# Shaping a minibinder against a Clostridium DUF6465 protein

Our target was a DUF6465 family protein from Clostridium, possibly just one domain of it. The site consisted mostly of beta strands, flanked by helices and loops. A 93-residue minibinder paired its own strands with the target's and laid a helix across the sheet.

Target sequence: MKSKICIQHDGKEVTSNQLLNMFREFWKQTGKKVKDVKNVNLYFVPSQNKCYWIASTFKGEEKGEFEV

Starting binder: GRRRRVVEFTAPPASAGAPPDLVRYASEASPEAAAEAERRMREVLPDELRSPEARRRTAIVALNVNLDDESAAPYVFNGSGSTIRVTQEIEDD

Backbone model:
């Protein structure tokens, strides 16, 4: 089963696919492989236009943030 | 996907003085999983968002995403003064 989430707040619209793609690009720019990540928790804050994240990998957890 | 359906739900602003409510759990989420996600959220959020007062003025959409199939399970903490609308498109197969 695939699901896509669209979030609308205060005239803005962001999708789960957009956030995930941004995470993937950020992750790759740190020199790491996306296939090492099994799950990511994304915490989108519309007022800041920022997304915070916790990535669960084979070797442990990492966390960070990116601008949306 | 051969079959699509759309689920829409809203998260209105929290009542004054009340903490933001969770709007939705994914089918695999449990109260324990939701509580753990909130603890982890506080661990990753910047200091200005950790206080209850800051959260009462802000909206946070938490998504647990499985990277193998890109499925996302949303839940919402909405302390902002406006409504968050969440639409979920689901493809079966």
């Amino acid at each position: 089963m695939k699901s896509k989430i669209c979030i609308q707040h205060d005239g803005k619209e962001v999708t789960s696919n957009q956030l995930l793609n941004m995470f993937r690009e950020f992750w790759k720019q740190t020199g790491k492989k996306v296939k090492d990540v099994k799950n990511v928790n994304l915490y989108f804050v519309p007022s800041q236009n920022k997304c915070y994240w916790i990535a669960s990998t084979f070797k442990g957890e990492e966390k960070g943030e990116f601008e949306v | 996907g051969r079959r699509r359906r759309v689920v829409e739900f809203t998260a209105p602003p929290a009542s004054a003085g009340a903490p933001p409510d969770l709007v939705r759990y994914a089918s695999e989420a449990s109260p324990e999983a939701a509580a753990e996600a909130e603890r982890r959220m506080r661990e990753v959020l910047p200091d200005e968002l950790r206080s209850p007062e800051a959260r009462r003025r802000t909206a946070i959409v938490a998504l647990n995403v499985n990277l193998d199939d890109e499925s996302a399970a949303p839940y919402v903490f909405n302390g902002s003064g406006s409504t968050i609308r969440v639409t979920q498109e689901i493809e079966d197969d």

Every structure and change in binding here came from a computer model, and none was measured. In each round, we compared a set of binder mutations with the working design, the best one so far.

## Round 1: p.Ala72Asn, p.Glu89Thr

Together, p.Ala72Asn and p.Glu89Thr left an equally good predicted binder, so we kept the starting design. Asn72 hydrogen-bonded to the backbone of target Ser3 and added contact with Ile5. Thr89 preserved the strand pairing with target Lys4, which used backbone atoms that either residue could supply.

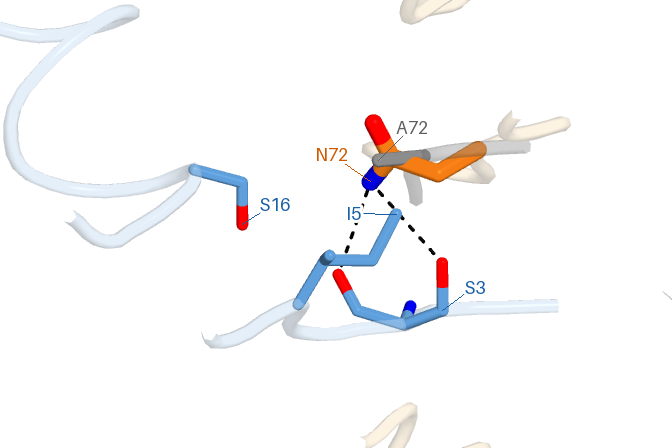
Here is p.Ala72Asn near target Ser3, Ile5 and Ser16, with the old side chain gray, the new one orange and target residues blue. The close-ups each come from a single predicted structure, whose polar contacts are dashed; a bond that most other predictions lack is treated as absent in the text.

## Round 2: p.Arg2Ala, p.Ile60Val, p.Thr83Pro

Modeling suggested that with p.Arg2Ala, p.Ile60Val and p.Thr83Pro the binder retained its affinity, and we set them aside. Binder position 2 lay outside the interface, and position 83 only skimmed it. Val60, a carbon shorter than isoleucine, still reached target Tyr43 and Val45.

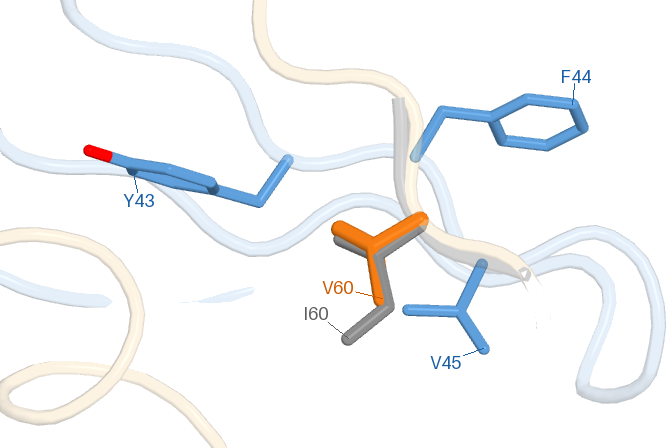
This view shows p.Ile60Val beside target Tyr43, Phe44 and Val45.

## Round 3: p.Asn64Asp, p.Thr83Pro, p.Thr87Ile

The combination of p.Asn64Asp, p.Thr83Pro and p.Thr87Ile was expected to raise affinity, and it became the working design. Asp64 hydrogen-bonded to target Asn39 as well as Asn41. Ile87 kept its backbone pairing with target Cys6 and added side-chain contact with Cys6 and Gln8, while Pro83 stayed peripheral. Both the extra bond and the added nonpolar surface may have helped.

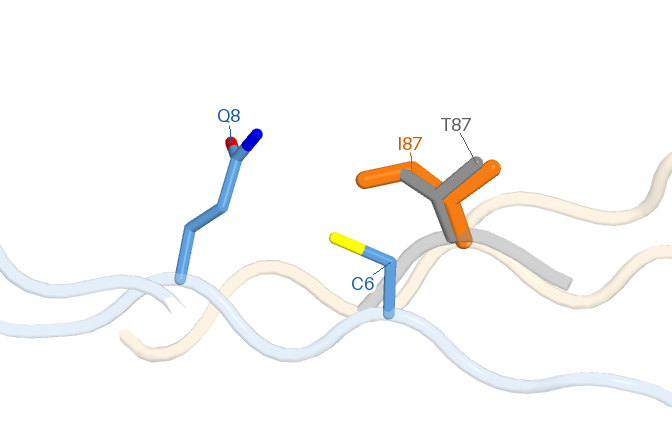
The p.Thr87Ile mutation appears with target Cys6 and Gln8.

## Round 4: p.Met41Leu, p.Leu63Trp, p.Asn64Phe's position after the change to aspartate (p.Asp64Phe), p.Leu67Glu

With p.Met41Leu, p.Leu63Trp, p.Asp64Phe and p.Leu67Glu, predicted binding went down, so we dropped the set. Leu41 still met target Tyr43, and Trp63 reached further, to Leu19 and Phe44. But Phe64 could not hydrogen-bond to the target asparagines, and Glu67 gave up nonpolar contact with target Leu20, Val37 and Val40. Those losses may have outweighed anything tryptophan offered.

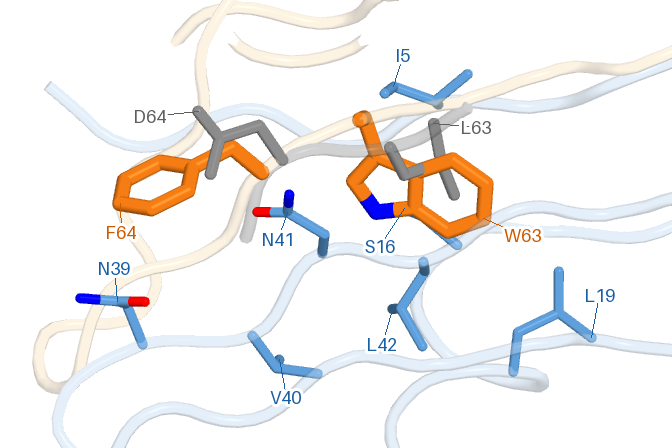
Here p.Leu63Trp and p.Asp64Phe sit among target Ile5, Ser16, Leu19 and Asn39 through Leu42.

## Round 5: p.Ala37Trp, p.Val65Asn, p.Glu89Gln

We would expect the p.Ala37Trp, p.Val65Asn and p.Glu89Gln variant to bind more weakly, and we did not keep it. Trp37 lay against target Asn41 and Tyr43 without alanine's backbone hydrogen bond, and binder Asp64 lost its bond to Asn41. Asn65 put a polar amide beside target Leu20 and Val40, where shedding water was probably costly. Gln89 paired as before.

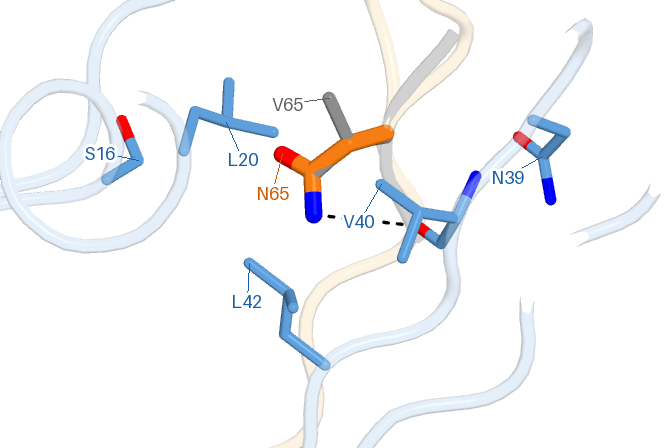
Target Leu20, Val40 and Leu42 surround p.Val65Asn.

## Round 6: p.Val65Ile, p.Ala73Arg, p.Pro83Ser, p.Glu91Asp

With p.Val65Ile, p.Ala73Arg, p.Pro83Ser and p.Glu91Asp, binding was likely to be comparable, and the working design stood. Ile65 stayed against target Leu20 and traded side-chain contact with Val40 for Leu42, one hydrophobic neighbor for another. Arg73 found no lasting partner, Ser83 remained marginal, and Asp91 preserved the backbone pairing with target Lys2.

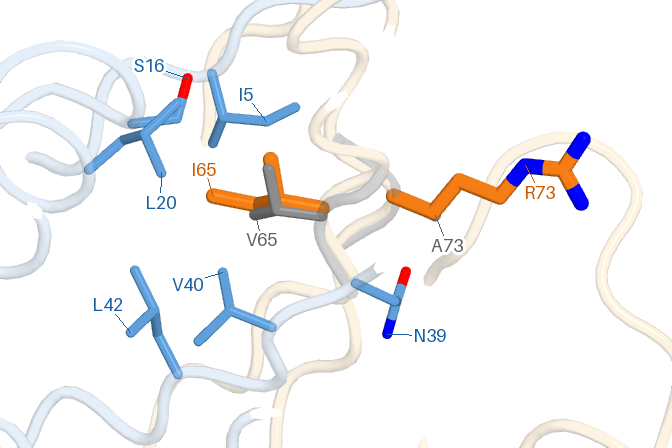
This view shows p.Val65Ile and p.Ala73Arg with target Ile5, Ser16, Leu20, Val40 and Leu42.

## Round 7: p.Ala59Pro, p.Glu91Asp

Introducing p.Ala59Pro and p.Glu91Asp left predicted binding about as good as before, so neither was adopted. Binder Ala59 had rested against target His9 and Pro46, which proline only brushed, suggesting that this loop contact mattered little. Asp91 again paired with target Lys2.

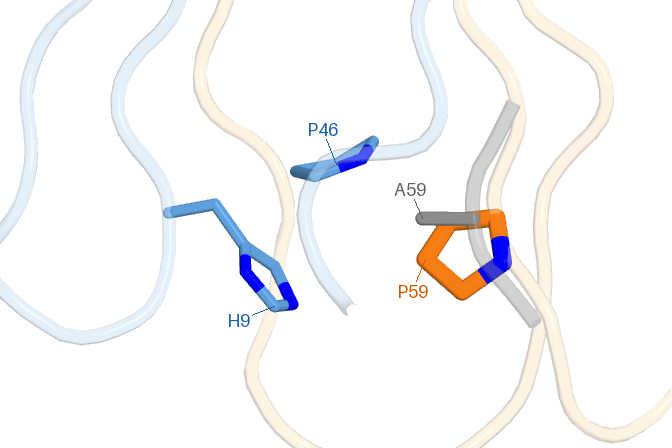
The p.Ala59Pro mutation appears near target His9 and Pro46.

## Round 8: p.Arg40Phe, p.Asp68Tyr, p.Glu89Tyr

The model suggested that affinity held after p.Arg40Phe, p.Asp68Tyr and p.Glu89Tyr, and we moved on without them. Phe40 exchanged a salt bridge to target Glu61 and contact with Ile54 for contact with Tyr43 and Tyr52. Binder Arg39 took over the salt bridge, perhaps cushioning the change. Tyr68 stayed clear of the target, and Tyr89 kept its backbone pairing.

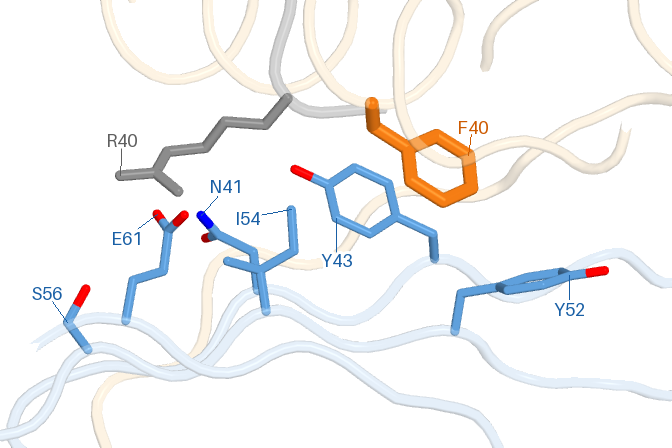
Here p.Arg40Phe faces target Tyr43, Tyr52, Ile54 and Glu61.

## Round 9: p.Glu48Asp, p.Ile84Val, p.Val86Thr

The set p.Glu48Asp, p.Ile84Val and p.Val86Thr was expected to lower affinity and was discarded. Asp48 still grazed target Gln48, Val84 still met His9, and Thr86 now touched Ile5. The contacts offered no clear explanation, although a smaller side chain at 84 and a hydroxyl at 86 both reduced the strand's hydrophobic surface.

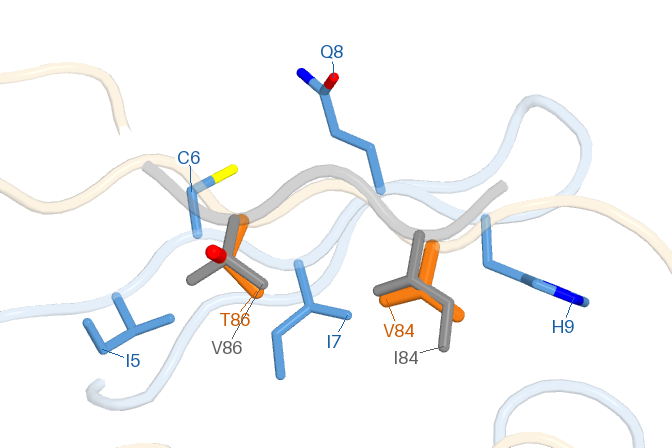
This view shows p.Ile84Val and p.Val86Thr along target Ile5 through His9.

## Round 10: p.Asp64Asn, p.Ala73Arg, p.Glu91Asp

Under p.Asp64Asn, p.Ala73Arg and p.Glu91Asp, computed binding stayed put, as did the working design. Asn64 held target Asn41 but released Asn39, Arg73 remained unengaged, and Asp91 paired as usual. The Asn39 bond therefore seemed dispensable, pointing indirectly to binder Ile87 as the likelier contributor in round 3.

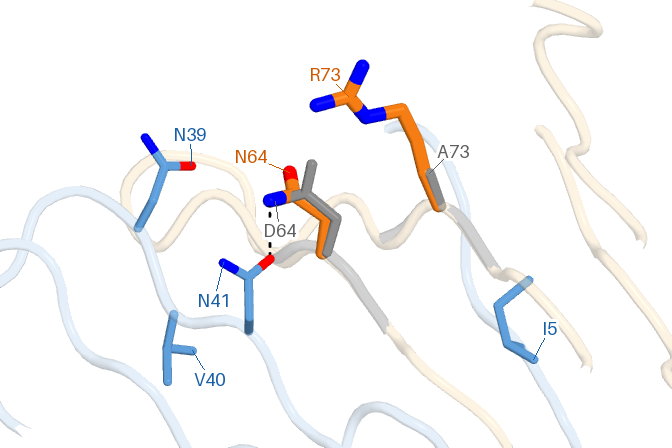
The p.Asp64Asn and p.Ala73Arg mutations appear with target Ile5, Asn39, Val40 and Asn41.

## Round 11: p.Asp47Glu, p.Ile60Val, p.Val65Ile, p.Glu70Leu

We would expect the variant with p.Asp47Glu, p.Ile60Val, p.Val65Ile and p.Glu70Leu to bind more tightly, and it became the working design. Leu70 abandoned glutamate's salt bridge to target Arg24, lay against Lys2 and paired with the Ser3 backbone. Next door, binder Ser71 paired with target Met1.

Glu47 made no lasting contact, Val60 added contact with target Tyr43, and Ile65 kept only its backbone pairing with Val40. Both valine 60 and isoleucine 65 had appeared in neutral sets, so the new pairing along the target's N-terminus was a plausible, though unisolated, cause.

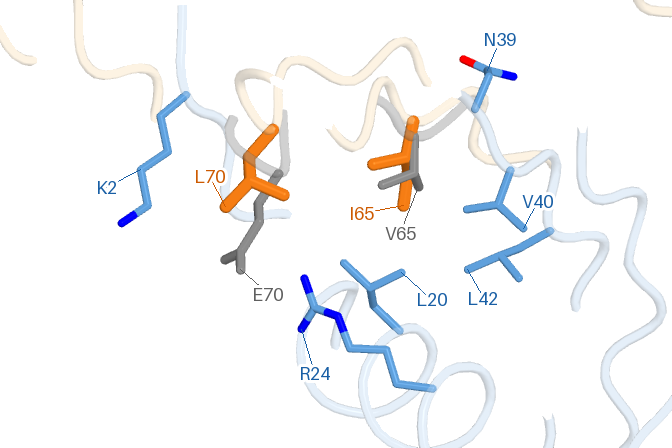
Here p.Val65Ile and p.Glu70Leu appear with target Lys2, Leu20, Arg24, Val40 and Leu42.

## Round 12: p.Arg5Gly, p.Val44Met

With p.Arg5Gly and p.Val44Met, binding was likely to be poorer, and we kept neither. Met44 retained valine's partners, including target Tyr43, Tyr52 and Ile54, and added Trp53. Gly5 lost a faint contact with target Met1, and binder Ser71 and Asp92 also let go of that residue. Glycine may have loosened the binder's strand, or methionine may have fitted less neatly.

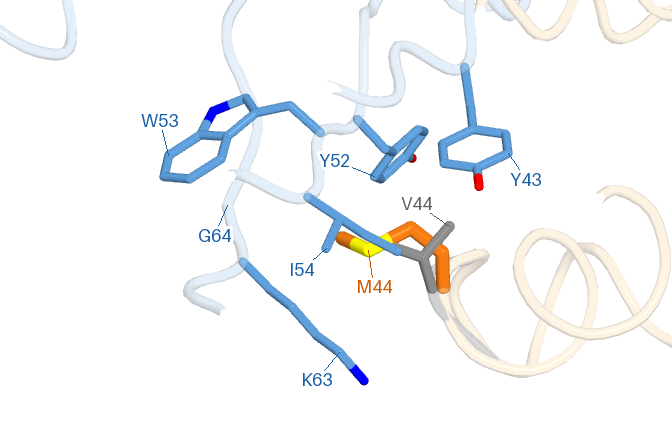
Target Tyr43, Tyr52, Trp53, Ile54 and Lys63 surround p.Val44Met.

## Round 13: p.Pro46Asp, p.Leu49Tyr, p.Ala59Ile, p.Arg85Leu

Together, p.Pro46Asp, p.Leu49Tyr, p.Ala59Ile and p.Arg85Leu left a much weaker predicted binder, which we rejected. Binder Pro46 had rested on target Tyr52, and Leu49 on Val45, but neither replacement held on. Ile59 shifted from target Pro46 to His9, and Leu85 added side-chain contact with Gln8. Losing the loop's nonpolar grip seemed the likeliest cause.

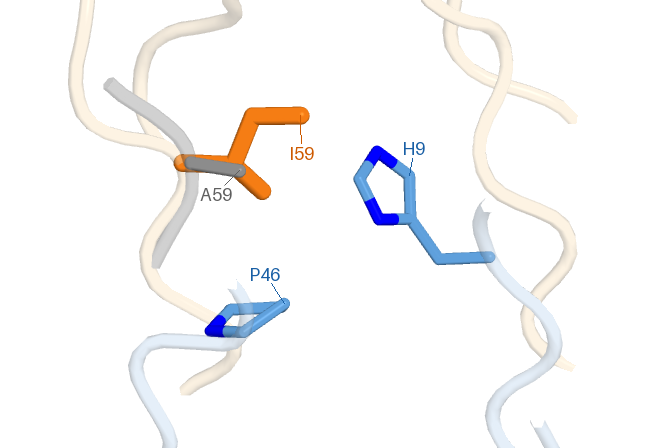
This view shows p.Ala59Ile near target His9 and Pro46.

## Round 14: p.Ala37Ile, p.Val86Leu

Modeling suggested that with p.Ala37Ile and p.Val86Leu the binder gained affinity, and we carried both forward. Ala37 had by now lost touch with the target, whereas Ile37 lay against Tyr43 and made a backbone hydrogen bond to it. Leu86 reached target Ile7, where valine had only skimmed Ile5 and Cys6. Each offered more hydrocarbon to a surface suited to it.

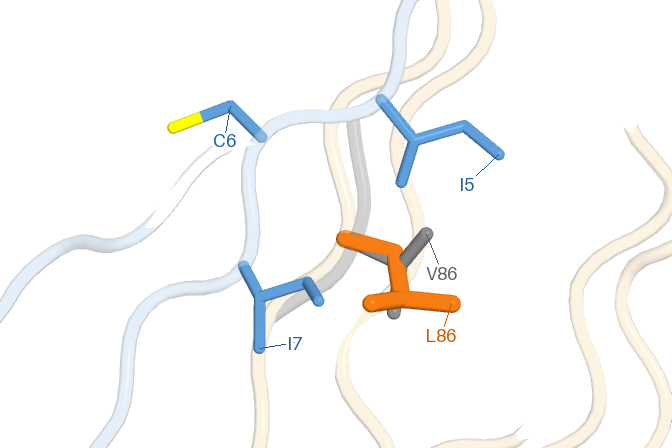
The p.Val86Leu mutation appears beside target Ile5, Cys6 and Ile7.

## Round 15: p.Ala16Pro, p.Arg40Phe, p.Met41Lys, p.Glu91Asp

The set p.Ala16Pro, p.Arg40Phe, p.Met41Lys and p.Glu91Asp was expected to lower affinity sharply, so we dropped it. Lys41 lost methionine's contact and backbone hydrogen bond with target Tyr43, and binder Ile37 disengaged too. Phe40 again gave up target Glu61, this time without a substitute salt bridge. Pro16 lay outside the interface, and Asp91 stayed paired. Since Phe40 had been tolerated earlier, a charge beside Tyr43 was the leading suspect.

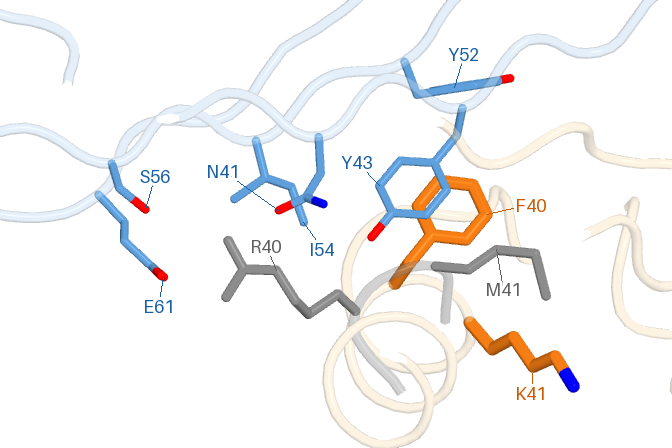
Here p.Arg40Phe and p.Met41Lys face target Asn41, Tyr43, Tyr52, Ile54 and Glu61.

## Round 16: p.Leu86Val, p.Glu91Asp

With p.Leu86Val and p.Glu91Asp, predicted binding stayed level, and we retained the working design. Val86 withdrew from target Ile7, which binder Leu63 now contacted, while Asp91 still paired with target Lys2. By inference, binder Ile37 had probably mattered more than Leu86 in round 14.

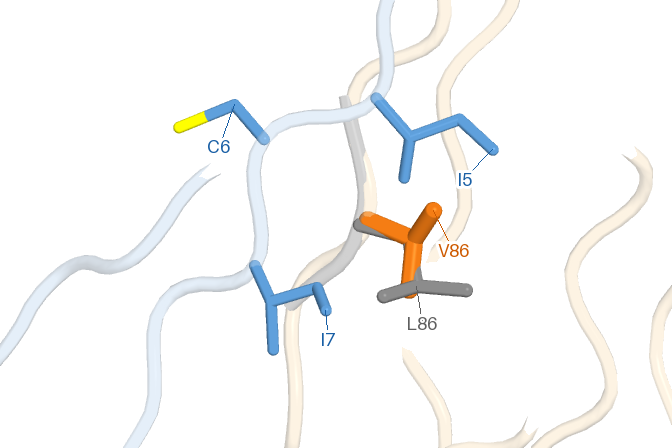
This view shows p.Leu86Val with target Ile5, Cys6 and Ile7.

## Round 17: p.Pro46Trp, p.Leu67Tyr, p.Glu91Arg

We would expect the p.Pro46Trp, p.Leu67Tyr and p.Glu91Arg variant to bind more weakly, and it was set aside. Trp46 lost target Tyr52, as aspartate had. Tyr67 left target Leu20 for Val34. Arg91 no longer paired with target Lys2, perhaps through repulsion between positive charges, and binder Leu70 came away from Lys2 and Ser3. Any of these changes could have contributed.

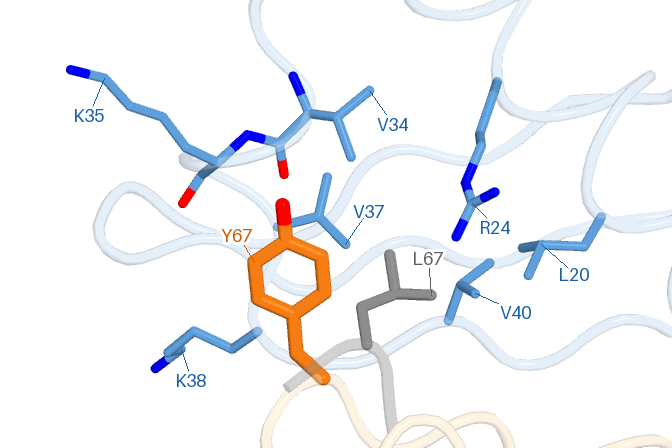
The p.Leu67Tyr mutation appears among target Leu20, Val34, Val37, Lys38 and Val40.

## Round 18: p.Phe9Gln, p.Met41Leu, p.Ala59Pro

With p.Phe9Gln, p.Met41Leu and p.Ala59Pro, binding was likely to be far poorer, and we kept none of them. Leu41 touched target Tyr43 but lost the backbone hydrogen bond, and binder Ile37 again disengaged. Pro59, tolerated earlier, made only glancing contacts. Neither residue at binder position 9 engaged the target, though replacing phenylalanine might have disturbed the binder's own fold.

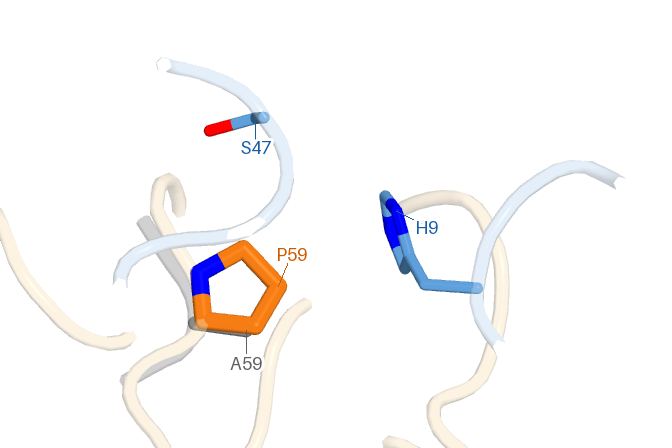
Here p.Ala59Pro appears near target His9 and Ser47.

## The design after these rounds

The best design was the one from round 14. It carried p.Asn64Asp, p.Thr83Pro and p.Thr87Ile from round 3, p.Asp47Glu, p.Ile60Val, p.Val65Ile and p.Glu70Leu from round 11, and finally p.Ala37Ile and p.Val86Leu. It was predicted to bind far better than the starting design, with a confidently modeled interface.

Final binder: GRRRRVVEFTAPPASAGAPPDLVRYASEASPEAAAEIERRMREVLPEELRSPEARRRTAVVALDINLDDLSAAPYVFNGSGSPIRLIQEIEDD

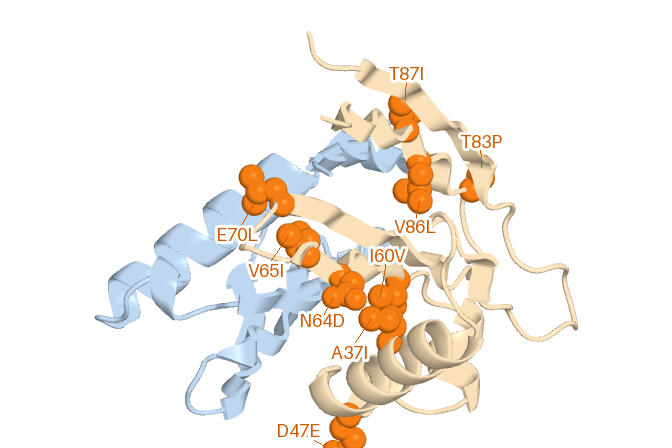
The whole final complex shows the target in pale blue, the binder in pale orange and side chains changed from the start as orange spheres.

## What this target wanted from a binder

Because mutations always came in groups, the preferences at single positions remained inferences. The predictions favored a nonpolar cover over target Tyr43, Val45, Tyr52 and Ile54, supplied by binder Ile37, Met41, Val44, Pro46 and Leu49. Every set that replaced Met41 or Pro46 fared worse.

They also favored backbone pairing with both target strand edges, Lys38 to Phe44 and Met1 to Gln8. Along the first, that meant leucine at binder positions 63 and 67, valine or isoleucine at 65, and aspartate or asparagine at 64 to hydrogen-bond with target Asn41. Along the second, it meant leucine at binder position 70, isoleucine at 84 and 87, valine or leucine at 86, and an acidic residue at 91. Position 89, which bound through its backbone, accepted varied side chains.

The predictions argued against polar or charged residues at binder positions 41, 46, 65, 67 and 86, and against large aromatics where compact side chains already fitted, as at 37, 46, 49, 63 and 67.